The target is a GHMP kinase C-terminal domain-containing protein from Cytophagales, possibly a single domain of it.

Target sequence: MKTFVESEYEIHLDDSSSDFLHFVIKGPRTNFNISMKYWPQLRKLSSKYSSKGVLIHDMISHVEELTVSDYYSLASYVADAFKGIKQVYYREELPRLIKFAETVGLNKGLGSGGVFYTLDRAKAFLSAK

Starting minibinder sequence: NLSSSGLTPAARRRERAIGELALDIVDRIAERHARANGGEPMSADEFVRLIFRTIRALRRLLA

Here is the predicted structure of the unmutated complex.
């Protein structure tokens, strides 16, 4: 288990699985600027530690500051940055606008990923061939 | 599309509310579209474009 502590969030990386990297992101809140700090960091870490699939477990407490435009920009970044990488996003309670972000990702060609409602289904997706 | 990083907290809440209302409106349009087309869902591209058109209309209405 590796931990990366930043001023607005922490990233916890479990790289013990042969199938995927498991990231947990924790913090009190996010907005567009904070999200654009940790998403590129996740991408950088994913290339440094393995060419495996990636599970992103979002445990940030408050995401209410994100607008439709914010989600469009973030999803567009993620679709481009993780192109060709099996990537799954999980959050226990999904705000309504996160479903819009998933649609943007599909529109931008994020073919090997998704948003899942249970952690077990997210892990199963990443372990499948 | 531009980030909302320059908005006041009140303006940000308004933009979020507009986005949620637009999503509700467009979800119902997409449901009607699917029924009229034999269950075929609206394409993701069309859905996204309609969301932004609806947001622009709501901004003008509430200006």
């Amino acid at each position: 288990m590796k931990t990366f502590v930043e001023s607005e969030y922490e990233i916890h990386l479990d790289d013990s699985s042969s199938d995927f990297l498991h990231f947990v992101i924790k913090g009190p809140r996010t907005n567009f600027n904070i999200s654009m700090k940790y998403w590129p960091q996740l991408r950088k870490l994913s290339s440094k530690y393995s060419s495996k699939g990636v599970l992103i477990h979002d445990m940030i407490s408050h995401v209410e500051e994100l607008t439709v435009s914010d989600y469009y920009s973030l999803a567009s970044y993620v679709a481009d940055a993780f192109k060709g990488i099996k990537q799954v996003y999980y959050r226990e309670e999904l705000p309504r606008l996160i479903k819009f972000a998933e649609t943007v990702g599909l529109n931008k060609g994020l073919g090997s990923g998704g948003v899942f409602y249970t952690l077990d289904r997210a892990k199963a997706f990443l372990s499948a061939k | 599309n531009l980030s909302s990083s320059g908005l006041t907290p009140a303006a940000r809440r308004r933009e979020r509310a507009i986005g949620e209302l637009a999503l509700d409106i467009v979800d119902r349009i997409a449901e009607r579209h699917a029924r009229a087309n034999g269950g075929e869902p609206m394409s993701a591209d069309e859905f996204v474009r309609l969301i932004f058109r609806t947001i622009r209309a709501l901004r003008r209405l509430l200006a």

All structures and effects described here are computed predictions and may not reflect real binding.

## Design 1: A44F

Under A44F, predicted binding to the target is better. On the binder's second helix, alanine reaches only target N107, whereas phenylalanine also lies against V104 and K108. Covering more of this target helix probably outweighs the polar contacts lost elsewhere, including a salt bridge from binder D24 to target R96. This design becomes the running best.

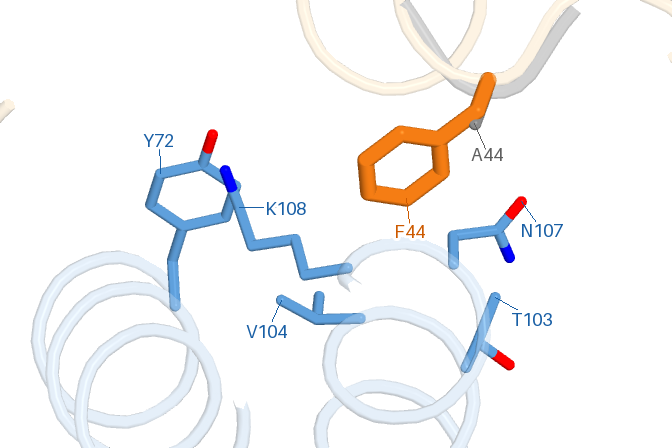
A44F near target V104, N107 and K108, with the old side chain gray, the new one orange and target residues blue. These views use one predicted model apiece and draw its polar contacts as dashes; the text goes by what most predictions agree on, which may be fewer bonds.

## Design 2: R16L

With R16L, the binder's modelled hold on the target loosens. This first-helix arginine forms a salt bridge with target E65, though it sits near the like-charged R96. Leucine touches target E64, E65 and T67 but offers no charge or side-chain hydrogen bond, which likely suits this acidic loop poorly. R16 stays.

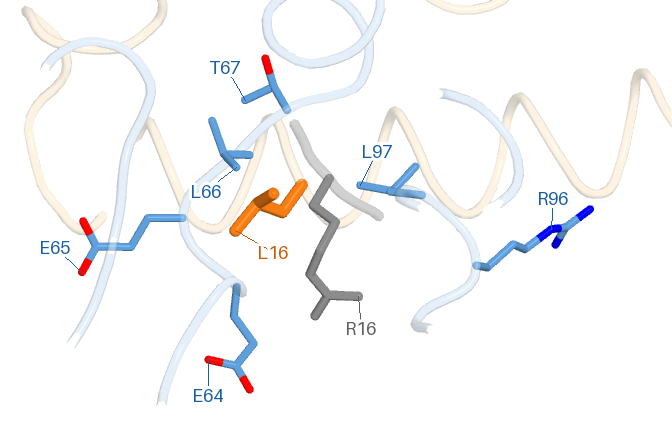
R16L beside target E64, E65, T67 and R96.

## Design 3: S3T

S3T is flagged as likely neutral for affinity. In the binder's N-terminal loop, serine and threonine both merely graze target S69 and D70, so the extra methyl group seems to add little. The running best is unchanged.

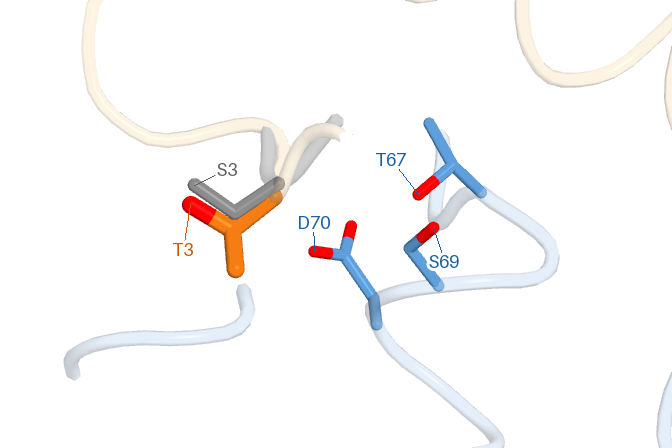
S3T near target T67, S69 and D70.

## Design 4: G19S

Here is what G19S does: it lowers predicted affinity. Glycine in the first helix only brushes target V68, while serine meets T67 and V68 and hydrogen-bonds to the V68 backbone. These gains do not explain the result. The added side chain may disturb a close fit, since binder R16 loses its salt bridge to target E65. G19 stays.

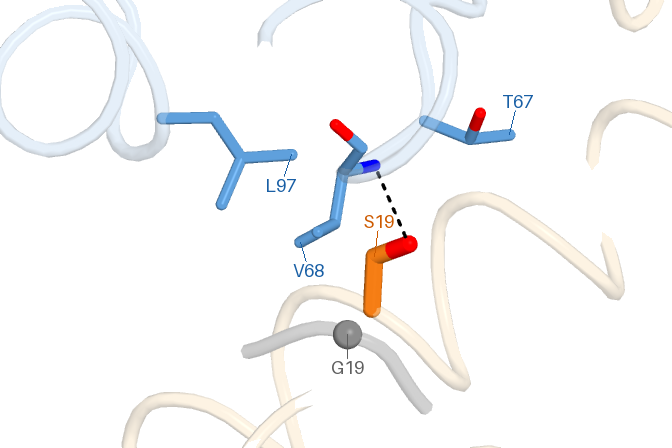
G19S beside target T67 and V68.

## Design 5: F44W

The computed change in binding for F44W is a large decrease. Tryptophan keeps target V104 and N107 but trades K108 for T103, and binder S4 loses a backbone hydrogen bond to target D70. The bigger ring may fit less well, though the contacts hardly explain so steep a fall. F44 stays.

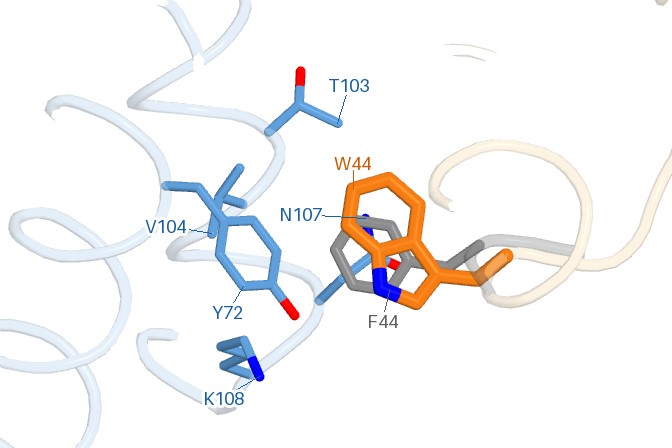
F44W among target T103, V104, N107 and K108.

## Design 6: E20D

E20D leaves predicted affinity far below that of the running best. Glutamate, on the first helix, rests against target R96 and L97 and forms a salt bridge with R96. Aspartate keeps the charge but is a carbon shorter, apparently too short to do more than skim either residue. It is not kept.

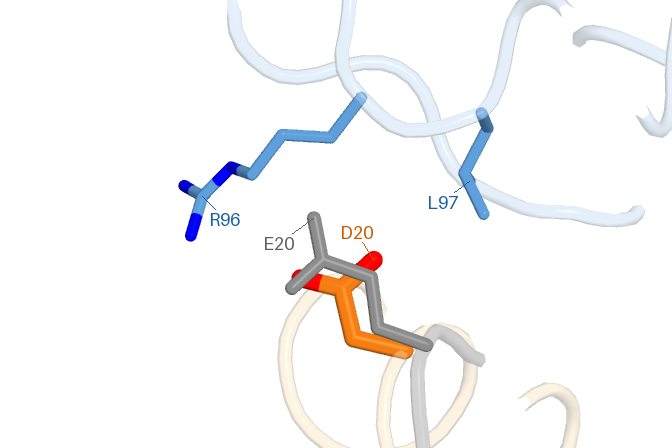
E20D facing target R96 and L97.

## Design 7: I51V

Under I51V, predicted binding is essentially unaffected. The smaller second-helix side chain gives up target F100 and only grazes V68. Binder F47 now meets F100, which may compensate. The running best retains I51.

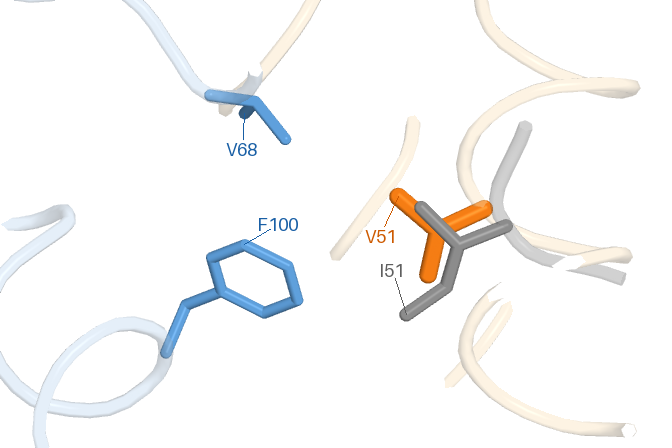
I51V near target V68 and F100.

## Design 8: E15F, V48R, I51F and F52Y

With E15F, V48R, I51F and F52Y, the modelled hold loosens sharply, and the binder can no longer be placed reliably. Previously, binder E15 meets target T67, V48 meets Y72, I51 meets F100, and F52 spans V68, S69 and Y72. Added charge and bulk could disrupt this largely hydrophobic patch, but no single mutation can be blamed. None is kept.

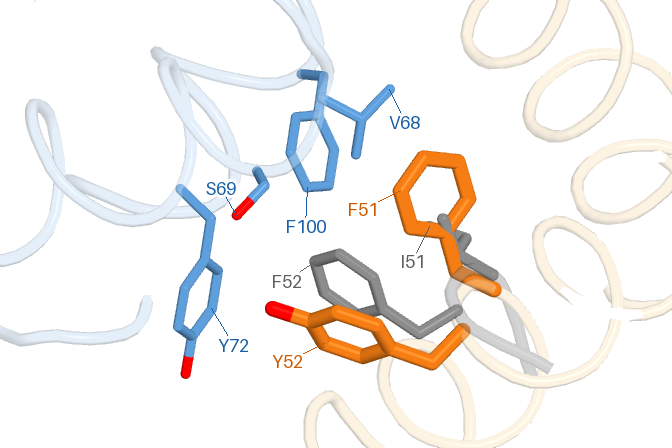
F52Y and I51F overlaid on the earlier pose, near target V68, S69, Y72 and F100.

## Design 9: I55W

I55W is flagged for a large predicted loss of affinity. Isoleucine on the second helix sits against target V68, and with tryptophan no dependable binding arrangement emerges. There is probably too little room for its bulky rings. I55 stays.

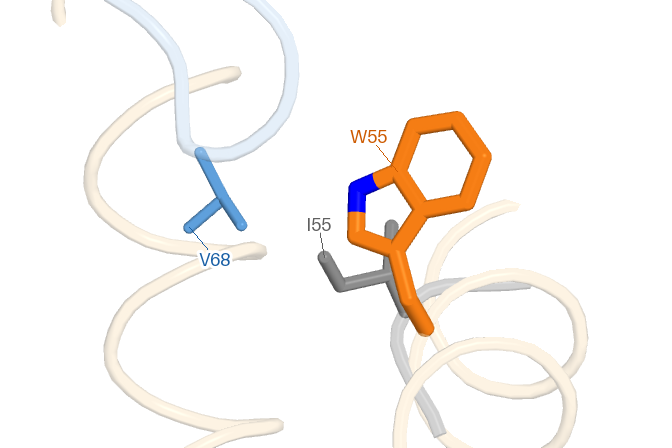
I55W overlaid on the earlier pose, beside target V68.

## Design 10: F44P

Here is what F44P does: it reduces expected affinity. Proline loses target V104 and K108, keeping only N107, as alanine did. The binder also shifts, and its F52 leaves target S69. This supports the idea that phenylalanine's reach matters, so F44 stays.

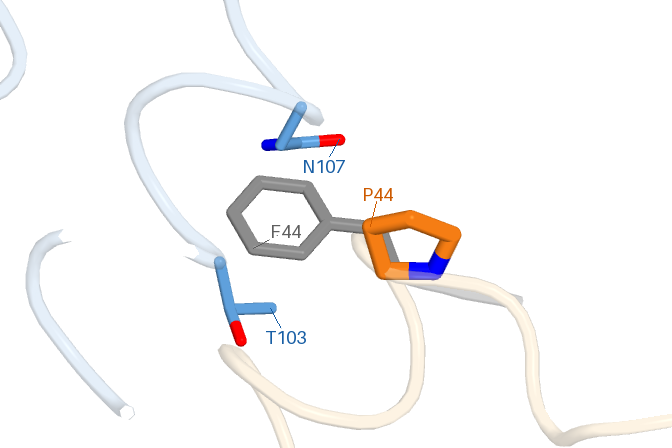
F44P near target T103 and N107, with the old binder overlaid on the new pose.

## Design 11: E20Y

The computed change in binding for E20Y is a decrease. Tyrosine still contacts target R96 and L97, and exchanges the R96 salt bridge for a hydrogen bond to E65. Binder S4 also loses its backbone hydrogen bond to target D70, hinting that the ring is accommodated at a cost elsewhere. It is not kept.

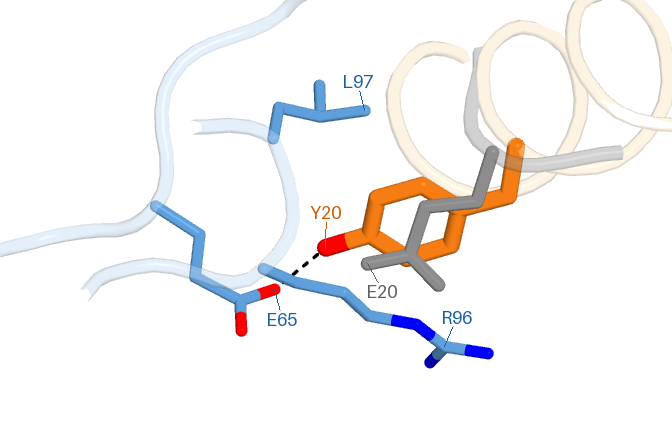
E20Y among target E65, R96 and L97.

## Design 12: L7K

L7K leaves predicted affinity below that of the running best. Leucine in the N-terminal loop lightly touches target T67, while lysine makes no lasting contact with the target. So small a change in contacts does not clearly explain the loss. L7 stays.

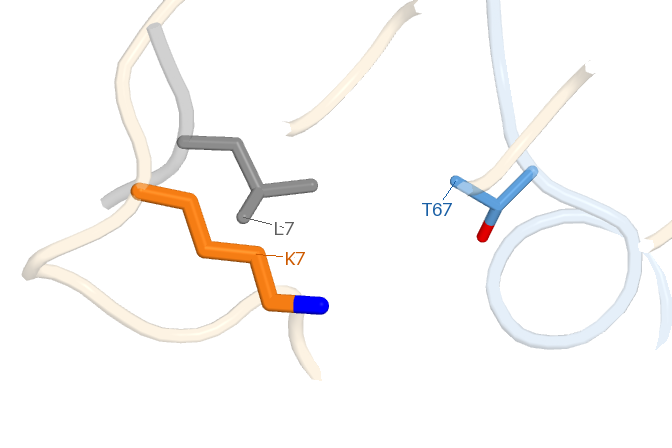
L7K near target T67.

## Design 13: L2N, R12E, G19K and F44Y

Under L2N, R12E, G19K and F44Y, predicted binding is much worse, and the binder's position becomes uncertain. In the running best, the backbone of binder L2 hydrogen-bonds to target T67, R12 pairs with E64, G19 lies near V68, and F44 covers V104, N107 and K108. Charge reversal beside E64 and crowding beside V68 are plausible causes, but neither is isolated. None of the mutations is kept.

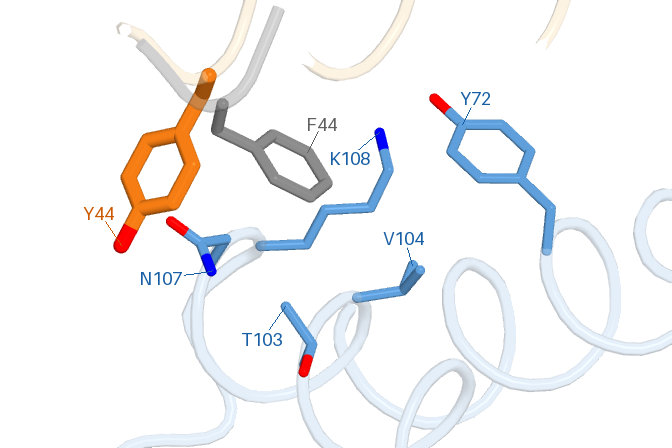
F44Y overlaid on the earlier pose, near target V104, N107 and K108.

## Design 14: E20L

With E20L, the binder's modelled hold tightens. Leucine gives up the salt bridge to target R96 but stays against L97, a natural hydrophobic partner. Binder L23 gains contact with R96, while R16 moves away from that positive charge and swaps its E65 salt bridge for a hydrogen bond to the target's E64 backbone. Fit at position 20 seems to matter more than charge. This design becomes the running best.

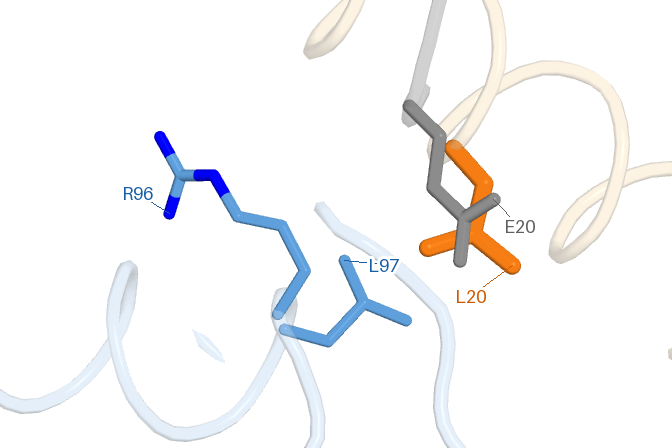
E20L facing target R96 and L97.

## Design 15: L20F

L20F is flagged for a predicted loss of affinity. The ring touches target R96 as well as L97, but binder L23 loses R96, D27 loses its salt bridge to it, and R16 leaves L97. As with tyrosine, an aromatic ring here seems to unsettle other contacts. L20 stays.

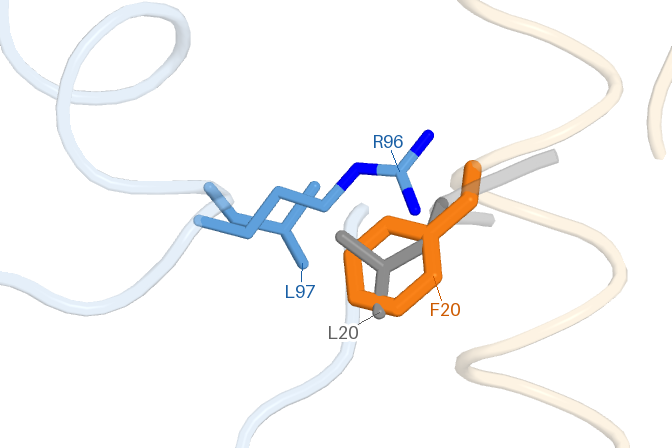
L20F beside target R96 and L97.

## Design 16: E15V

Here is what E15V does: it sharply lowers predicted affinity, leaving no trustworthy model of the complex. Glutamate only grazes target T67, so the contacts do not explain the loss. Valine's lower helix propensity might weaken the first helix. E15 stays.

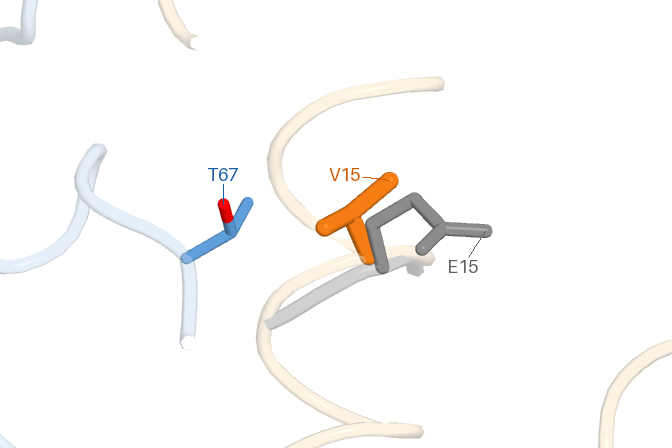
E15V overlaid on the earlier pose, near target T67.

## Design 17: S3T, S5A, R13E and F47Y

The computed change in binding for S3T, S5A, R13E and F47Y together is an increase. Binder position 3 keeps its contact with target F32, position 5 still skims N33, and position 13 goes from no stable contact to brushing E64. On the second helix, F47 only grazes target R96 and F100, whereas tyrosine, with its added hydroxyl, hydrogen-bonds to R96. That bond is a plausible contributor, but the credit belongs to the set. All four mutations enter the running best.

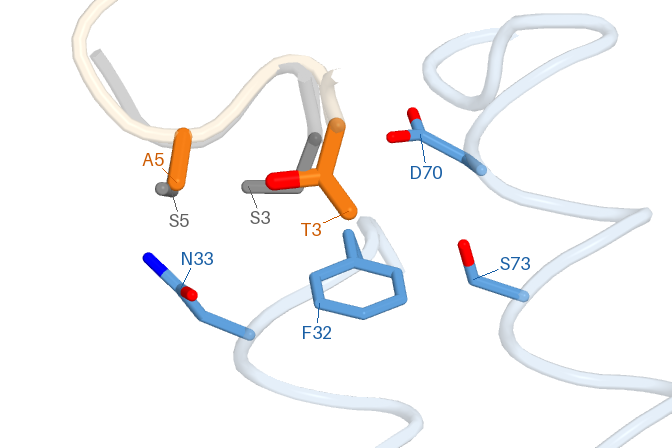
S3T and S5A near target F32, N33, D70 and S73.

## Design 18: V48I

V48I leaves predicted affinity about level with the running best. Isoleucine keeps valine's contact with target Y72 and also reaches F100. The site appears to tolerate the extra carbon without rewarding it, so V48 stays.

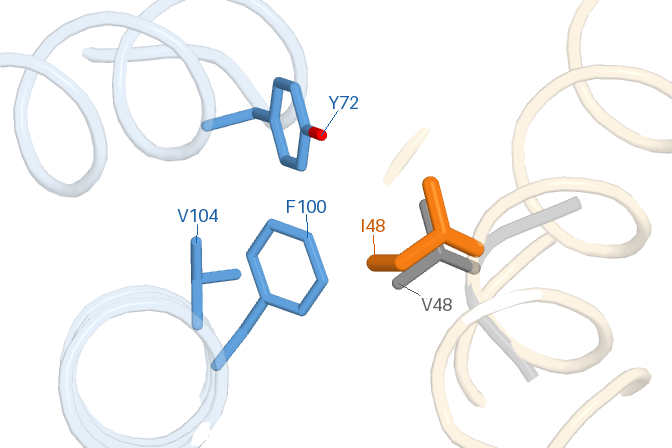
V48I among target Y72, F100 and V104.

## The resulting binder

The best overall is design 17, which carries S3T, S5A, R13E, E20L, F44F's parent mutation A44F, and F47Y. It is predicted to bind far better than the starting minibinder, and its interface is modelled with confidence.

Final sequence: NLTSAGLTPAARERERAIGLLALDIVDRIAERHARANGGEPMSFDEYVRLIFRTIRALRRLLA

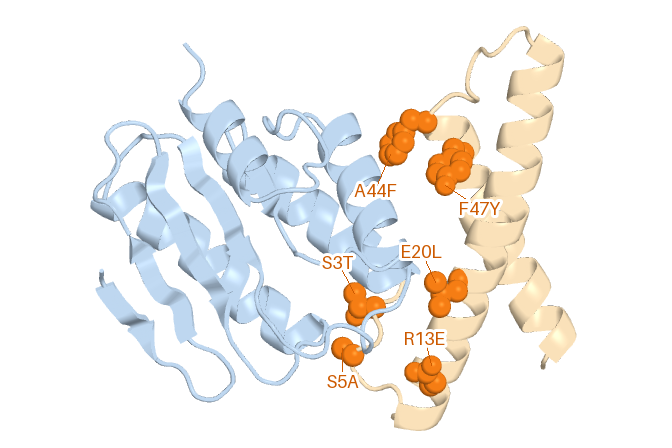
The final complex, with the target pale blue, the binder pale orange and side chains that differ from the start as orange spheres.

## What this target wants

The predictions favor a hydrophobic center, with binder L23, V48, I51, F52 and I55 covering target V68, Y72 and F100. Small aliphatic swaps at 48 and 51 are tolerated, but tryptophan at 55 is not. Size matters on either side: phenylalanine at 44 suits target V104 and N107 better than alanine, proline or tryptophan, and leucine at 20 suits target L97 better than an acid or an aromatic ring.

Around this center, the predictions favor polar partners. Binder R12 and R16 engage the target's acidic E64 and E65, D27 and Y47 engage target R96, and S4 hydrogen-bonds to target D70. They also favor keeping L7, E15 and G19 near target T67 and V68. The changes to avoid are those that add bulk at close-fitting sites or remove the polar side chain at 16, even when they create new contacts.